# Editing a nanobody against a PadR-family protein

An arginine on one of the target's helices holds out a positive charge to a side chain and two backbone groups of a nanobody. The target is a PadR N-terminal domain-containing transcription regulator from the Bacteroidota/Chlorobiota group. All structures and binding effects described here are computed predictions, not measurements.

Target sequence: MRTLTKLEEYVLLAILNLKENAYLVTIQEFLDKQAYNPLSFGTLHVLLRRLEHAELIKHYVGEATSKRGGKAIKYYELTKLGIEALKEIEKVNSAMWINFSELV

Starting nanobody (VHH) binder: DVQLVESGGGLVQPGGSLRLSCAASGRTVSEYPNGWFRQAPGKEREFVVAIFFDGSTQDAVSLEGRFTISRDNAKNTVYLQINSLRPEDTAVYYCASEGDGPLDDYNLASVFGYWGQGTLVTVSS

Computed backbone of the complex, before any changes:
């Protein structure tokens, strides 16, 4: 996976912004709050697996809330490769958006 | 070389039940999302239900839980159980599996790229 889709970029950014609280539900809520079309949990699930297979993210399992009988939560975080991918995207965007503020 | 072959369609009476099968080859069903779609005459293909590699499922809310997906990993086969059949369920039912293309669309249907030939379900009116 050399070139990320815009949706993949947004998933990586959601994970980055959520820090230690990035899991399926919070990632979906973050994306939904940013006024993008609602992303189904199924589509997000596939995106996360693909991004993990590409080594741009990794997961760790947090403890379930024992008091309520909750399931263990699968948390996500960016790898070094994931951060570098975002840096490259930001670099290209800056180059392409040069003078935008002055021209509009 | 991913192939999906549906079977089990036929004529059923309202209120009845039917189980469709989707035999897969070229990939292991437990390692990829699989789904069922349907297309009634003169209408667009619509999502019915999907199962993901961790066993979780997502169904179309409008179908009121009458459609249940499952799989048999030993037979490499995906099933669709249809209960409380109605005349409006008459359609060609398609089995689908995750495609190879990029995911750049929020629509769940865009996840799927390998499709079976379809099997016709007719519910008598």
């Amino acid at each position: 996976m050399r070139t990320l889709t815009k949706l993949e970029e947004y998933v990586l950014l959601a994970i980055l912004n959520l820090k230690e609280n990035a899991y399926l539900v919070t990632i979906q809520e973050f994306l939904d709050k940013q006024a993008y079309n609602p992303l189904s949990f199924g589509t997000l699930h596939v995106l996360l697996r693909r991004l993990e297979h590409a080594e741009l993210i990794k997961h760790y399992v947090g403890e379930a809330t024992s008091k309520r009988g909750g399931k263990a939560i699968k948390y996500y975080e960016l790898t070094k490769l994931g951060i570098e991918a975002l840096k490259e995207i930001e670099k290209v965007n800056s180059a392409m958006w040069i003078n935008f503020s002055e021209l509009v | 070389d991913v192939q999906l072959v549906e079977s089990g369609g036929g004529l059923v009476q309202p209120g009845g039940s039917l189980r469709l099968s989707c035999a897969a080859s070229g990939r292991t069903v437990s390692e990829y999302p699989n789904g069922w779609f349907r297309q009634a005459p003169g209408k667009e293909r619509e999502f019915v239900v999907a199962i993901f590699f961790d066993g979780s499922t997502q169904d179309a809310v409008s179908l009121e839980g009458r459609f249940t997906i499952s799989r048999d990993n030993a037979k490499n086969t995906v099933y669709l159980q249809i209960n409380s059949l109605r005349p409006e369920d008459t359609a060609v039912y398609y089995c689908a599996s995750e495609g190879d293309g990029p995911l750049d669309d929020y629509n769940l249907a865009s996840v799927f790229g390998y499709w079976g030939q379809g099997t016709l379900v007719t519910v008598s009116s």

Numbering runs sequentially along each chain, without an antibody scheme. The arginine is target R50, met by E98, G99 and G101 in the binder's CDR3 loop. Binder L103 lies against target V46, L47 and R50, and binder Y106 reaches target L7 and the loop from Y36 to L39. CDR2 covers target G42, H45, V46 and R49.

Each design edits the template, meaning the best binder so far, and is compared with it.

## Design 1: F to Y at position 53, Y to Q at position 106

Is there any binding penalty from these edits?

Result: None is predicted, and no real bonus either. In CDR2, Y53 keeps the phenylalanine's contacts with target H45 and R49 and adds hydrogen bonds to H45. In CDR3, Q106 touches only target N37, giving up L7, Y36 and L39. Binder L103 also loses its hydrogen bond to target T5, and binder V111 leaves target T43. Gains and losses may cancel. Neither edit is kept.

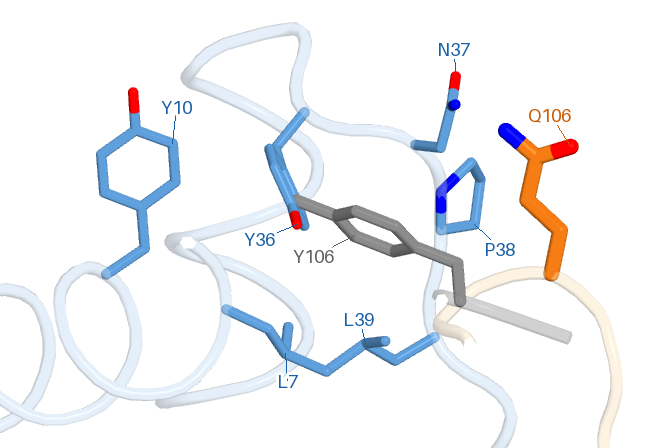
Y to Q at position 106 near target L7, Y36, N37 and L39, with the old side chain gray, the new one orange and target residues blue. Here and below, any dashes link polar atoms that lie close in one sampled model; the text goes by what most predictions agree on, which may be fewer bonds.

## Design 2: Y to L at position 106

Which binds the target more strongly, this design or the template?

Result: Neither; they look about equivalent in the prediction. Leucine reaches the same target residues as tyrosine, L7, Y36, N37 and L39, and its backbone gains a hydrogen bond to target T43. This partly hydrophobic patch apparently does not require an aromatic ring. Y106 stays.

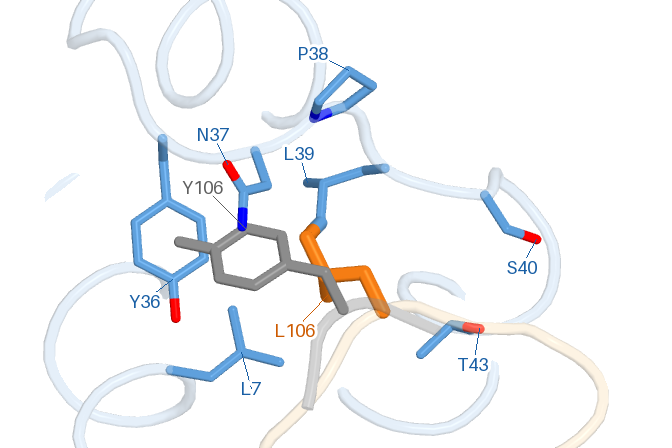
Y to L at position 106, with target L7, Y36, N37, L39 and T43.

## Design 3: G to E at position 101

Does this edit weaken or strengthen the association?

Result: It is predicted to strengthen it. Position 101 hydrogen-bonds to target R50 through its backbone both before and after, while neighboring binder P102 gains a contact with target R2. The glutamate forms no salt bridge itself. Replacing flexible glycine may steady CDR3, and negative charge may suit this arginine-rich surface. This design becomes the template.

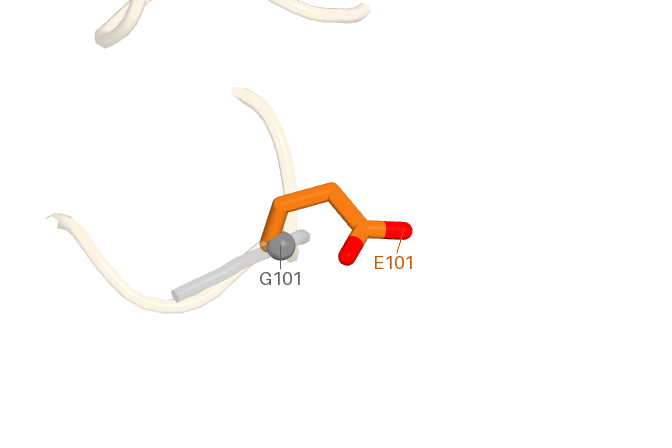
G to E at position 101, with no target residue close enough to be drawn.

## Design 4: F to W at position 52, G to P at position 99

What do these edits do to affinity?

Result: Predicted affinity falls sharply, and the binder has no reliable placement. In the template, binder F52 rests against target G42, H45 and V46, and the backbone of binder G99 hydrogen-bonds to target R50. Tryptophan may be too bulky against the helix, while proline restricts the backbone and could disturb that bond. Either could be responsible, and both are dropped.

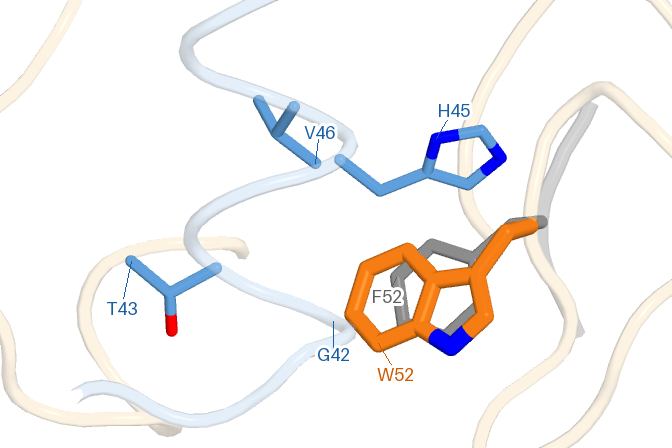
F to W at position 52, laid onto the template's pose beside target G42, T43, H45 and V46.

## Design 5: E to I at position 98, Y to A at position 106

If these were the only differences from the template, would binding remain the same?

Result: No, it is expected to decrease greatly, and no dependable complex emerges. Binder E98 forms salt bridges with target R49 and R50 in the template, which isoleucine cannot do. Alanine probably leaves bare much of target L7, N37 and L39, which binder Y106 covers. The two effects cannot be separated, and the template stands.

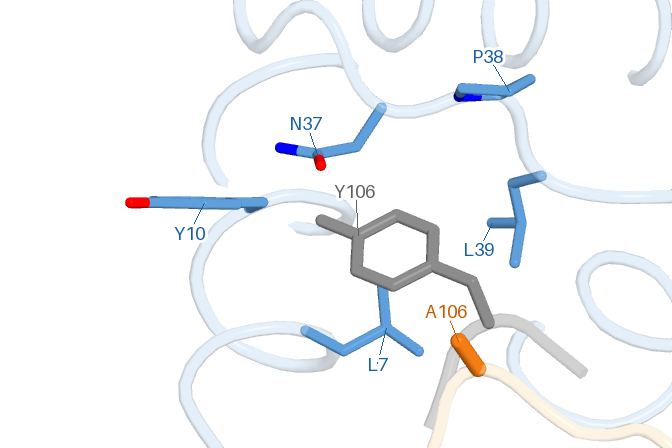
Y to A at position 106, laid onto the template's pose near target L7, N37 and L39.

## Design 6: D to N at position 104, Y to F at position 106

Do these edits carry a binding penalty?

Result: The prediction shows essentially no penalty and no bonus. Binder N104 keeps the contact with target T5 and adds a hydrogen bond to the backbone of target K6. Binder F106 retains target L7 and L39, trades N37 for Y36 and P38, and makes a backbone hydrogen bond to target T43. The aspartate's charge and the tyrosine's hydroxyl seem dispensable in this pairing. Neither edit is adopted.

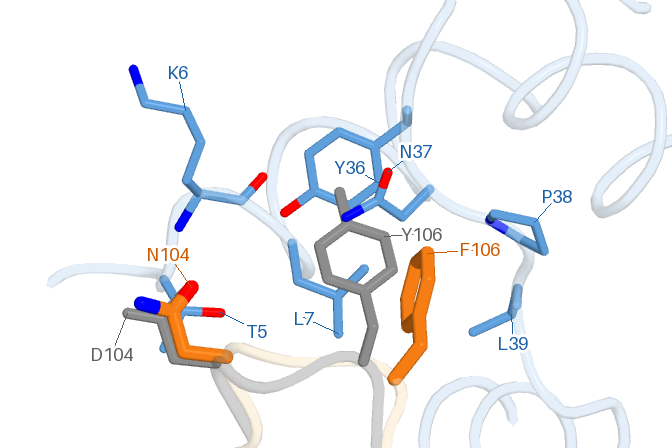
D to N at position 104 and Y to F at position 106, with target T5, K6, L7, Y36, P38 and L39.

## Design 7: E to Q at position 98, E to W at position 101

How does this design rank against the template?

Result: The template is predicted to bind far more strongly, and the variant's position on the target is uncertain. Glutamine resembles binder E98 in shape but lacks the charge for its salt bridges to target R49 and R50. Tryptophan removes another negative charge and adds bulk where the binder backbone meets target R50. Lost charge is a plausible cause, though neither edit is isolated. Both glutamates stay.

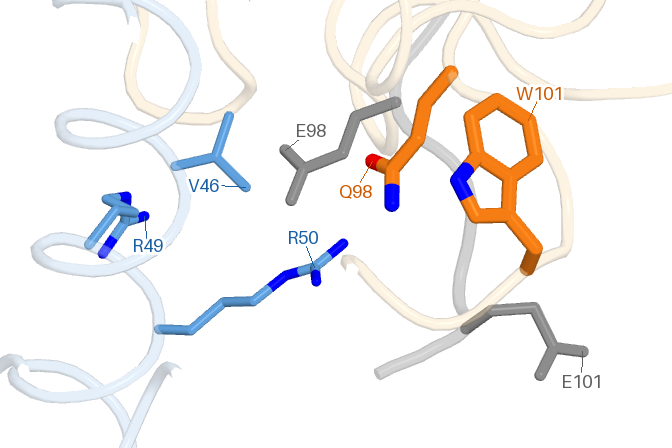
E to Q at position 98 and E to W at position 101, laid onto the template's pose near target V46, R49 and R50.

## Design 8: F to Y at position 53

Is the association weakened or strengthened by this edit?

Result: It is greatly weakened in the model. Binder F53 lies against target H45, V46 and R49, but the variant docks differently, with Y53 against target V61, I73 and K74. Tyrosine sits at the original site in design 1, so the contacts do not explain why one hydroxyl has this effect here. The template is unchanged.

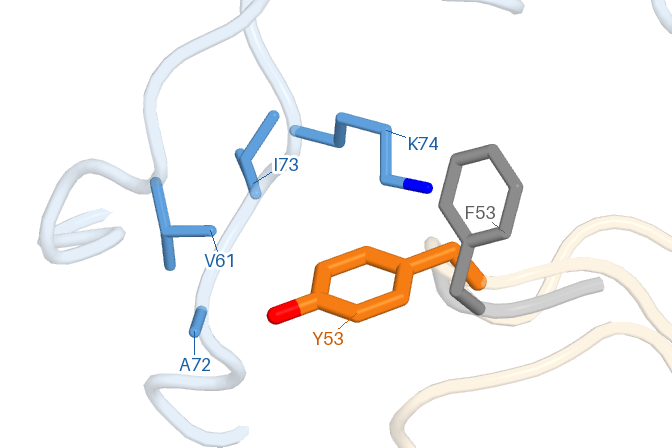
F to Y at position 53, with the old binder laid onto the new pose near target V61, I73 and K74.

## Design 9: S to G at position 56

How does affinity respond to this edit?

Result: Predicted affinity decreases. Binder S56, in CDR2, only grazes target H45. The variant takes a different pose, in which G56 brushes target F41. So faint a contact hardly explains the change, though glycine may loosen the CDR2 turn. S56 stays.

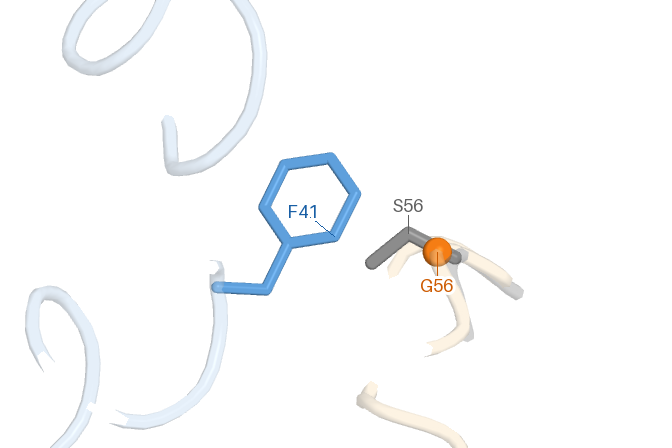
S to G at position 56, with the old binder laid onto the new pose near target F41.

## Design 10: E to G at position 31, Y to G at position 106

Would binding stay the same with only these two edits?

Result: No, a large decrease is predicted, with no trustworthy binding geometry. In the template, the backbone of CDR1 residue E31 hydrogen-bonds to target R49. Glycine could keep that bond but removes a nearby negative charge. At 106 it removes the whole side chain covering target L7, N37 and L39. Either loss may matter, and both edits are discarded.

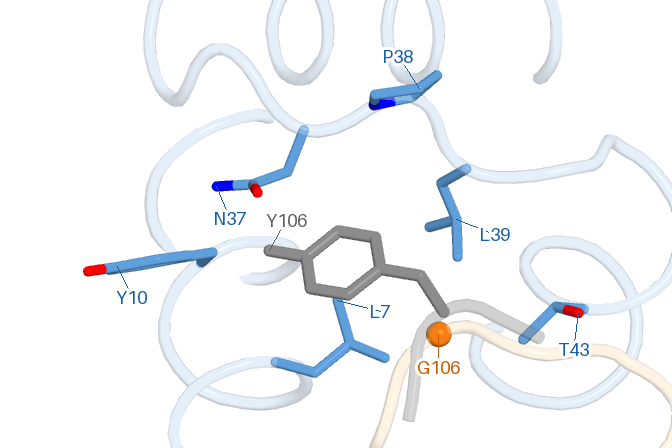
Y to G at position 106, laid onto the template's pose near target L7, N37 and L39.

## Design 11: S to R at position 56

Does binding pay a penalty for this edit?

Result: Yes, a penalty is predicted. The pose changes, and binder R56 lies against target V25 and F41, whereas serine lightly touches target H45. Since both glycine and arginine shift the binder, a small polar side chain may fit this turn best. The template keeps its serine.

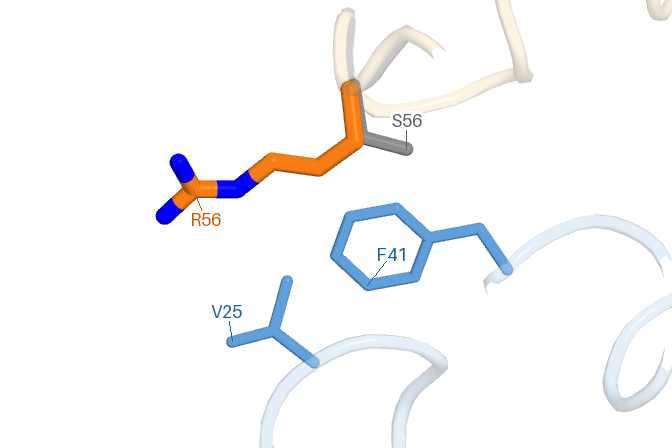
S to R at position 56, with the old binder laid onto the new pose near target V25 and F41.

## Design 12: L to F at position 108

Which is the stronger binder, this variant or the template?

Result: The template, by a wide predicted margin; the variant cannot be placed reliably. Binder L108, in CDR3, sits against target G42. Glycine has no side chain, so the leucine can approach the helix backbone closely, and a larger, rigid ring probably does not fit. L108 stays.

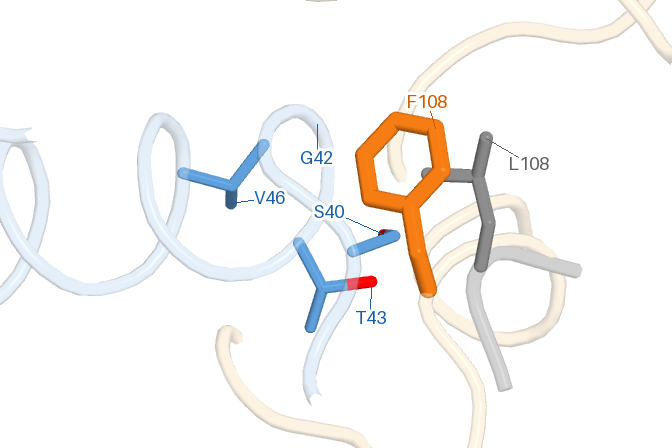
L to F at position 108, laid onto the template's pose near target S40, G42, T43 and V46.

## Design 13: D to G at position 54, D to T at position 104

Do these edits loosen or tighten the association?

Result: They are predicted to loosen it. Binder D54 touches and hydrogen-bonds to target H45, while G54 makes no consistent contact. Binder T104 still meets target T5. Elsewhere, binder F52 loses target H45, and binder E98 loses its salt bridge to target R49. The weaker hold on H45 is a likely contributor, but the edits are not tested separately. Neither is kept.

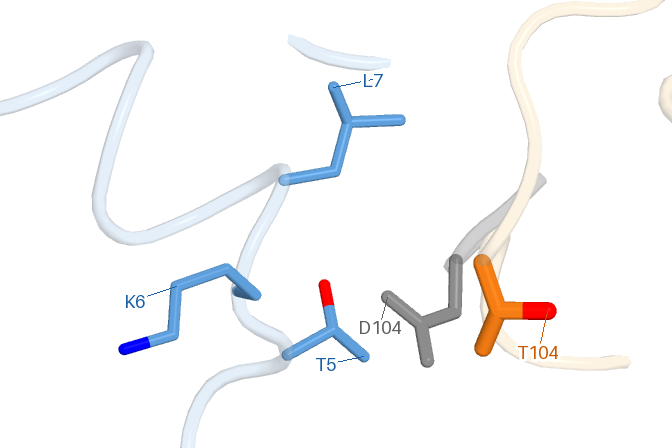
D to T at position 104, with target T5, K6 and L7.

## Design 14: P to A at position 33, F to Y at position 53

What is the effect of this pair on affinity?

Result: Predicted affinity increases. In CDR1, P33 skims target V46 and R49, and A33 skims only V46. Binder Y53 lies against target H45 and R49, without the phenylalanine's V46 contact. Binder E98 gains target V46 but loses its R49 salt bridge, and binder Y106 gains target P38.

This design differs from design 8 only by A33, so alanine makes the difference when Y53 is present, perhaps by letting the loops settle. Its effect without Y53 is untested. Both edits enter the template.

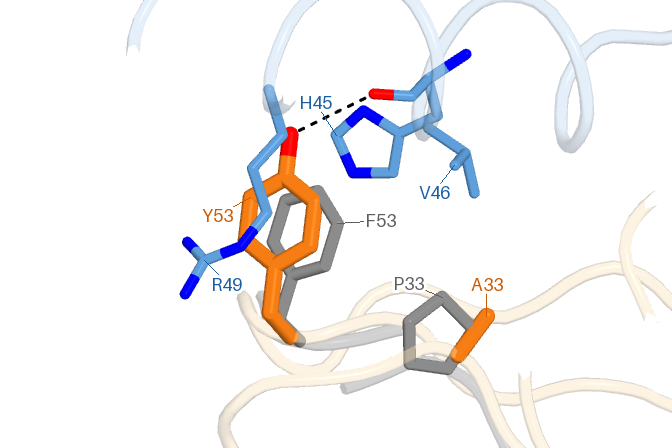
P to A at position 33 and F to Y at position 53, with target H45, V46 and R49.

## Design 15: Y to M at position 53, D to F at position 104

With just these edits, would binding match the template's?

Result: No, it is predicted to drop steeply. Binder M53 still touches target H45 and R49, and binder E98 regains its R49 salt bridge. Binder F104 keeps target T5 but loses the hydrogen bonds that D104 makes in this template to the backbone of target K6 and L7. Both edits put nonpolar side chains beside polar groups, which may explain the drop. Neither is retained.

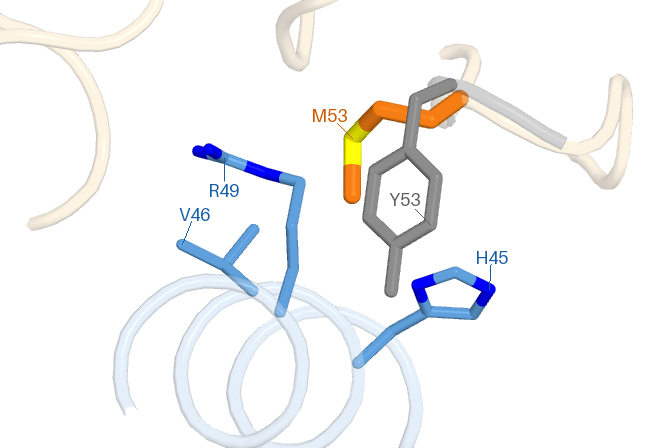
Y to M at position 53, with target H45, V46 and R49.

## Design 16: Y to D at position 53, D to R at position 104

Is there a binding cost to these edits?

Result: No clear cost or gain is predicted. Binder D53 replaces ring packing with a hydrogen bond to target H45 and a salt bridge to target R49, which binder E98 also bridges again. Binder R104 keeps target T5 but loses the bonds to target K6 and L7. Binder D54 loses its hydrogen bond to target H45, and binder L103 its contact with target R50. These changes may offset one another, and the template stands.

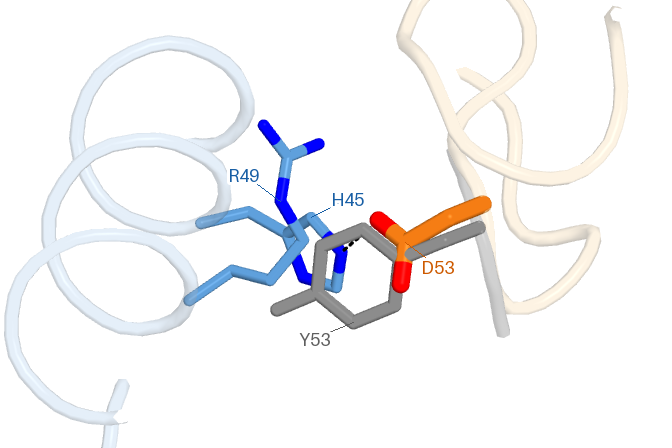
Y to D at position 53, with target H45 and R49.

## The final design

The best binder is design 14, carrying P to A at position 33, F to Y at position 53 and G to E at position 101. Its interface is modelled with confidence, and it is predicted to bind far better than the starting nanobody.

Final sequence: DVQLVESGGGLVQPGGSLRLSCAASGRTVSEYANGWFRQAPGKEREFVVAIFYDGSTQDAVSLEGRFTISRDNAKNTVYLQINSLRPEDTAVYYCASEGDEPLDDYNLASVFGYWGQGTLVTVSS

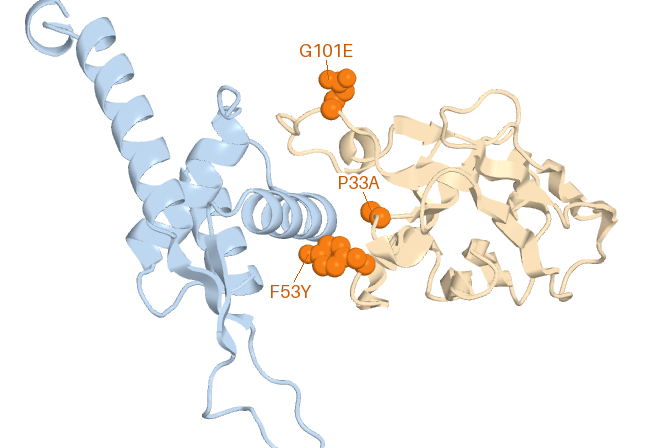
The final complex, with the target pale blue, the binder pale orange and the side chains that differ from the start as orange spheres.

## What this target wants from a binder

The predictions favor negative charge around target R49 and R50. Binder E31 and E98 supply the salt bridges, the backbone at 99 and 101 holds R50, and glutamate is preferred to glycine at 101. Both designs that replace E98 fare badly, though each carries a second edit.

Along the same helix, they favor a close hydrophobic fit from binder F52, L103, L108 and V111, with polar D54 and S56 at target H45. Position 53 can meet target H45 and R49 with a ring or an acid, but tyrosine's advantage appears only alongside A33.

Near target L7 and L39, binder position 106 accepts tyrosine or leucine, and phenylalanine or glutamine in paired edits. Position 104 appears best kept polar, with aspartate bonding to the target backbone at K6 and L7.

The predictions argue against phenylalanine at 108, glycine or arginine at 56, and tyrosine at 53 alone in the E101 background. On the less certain evidence of paired edits, they also discourage tryptophan at 52 or 101, proline at 99, glycine at 31 or 54, methionine at 53 with phenylalanine at 104, and very small residues at 106.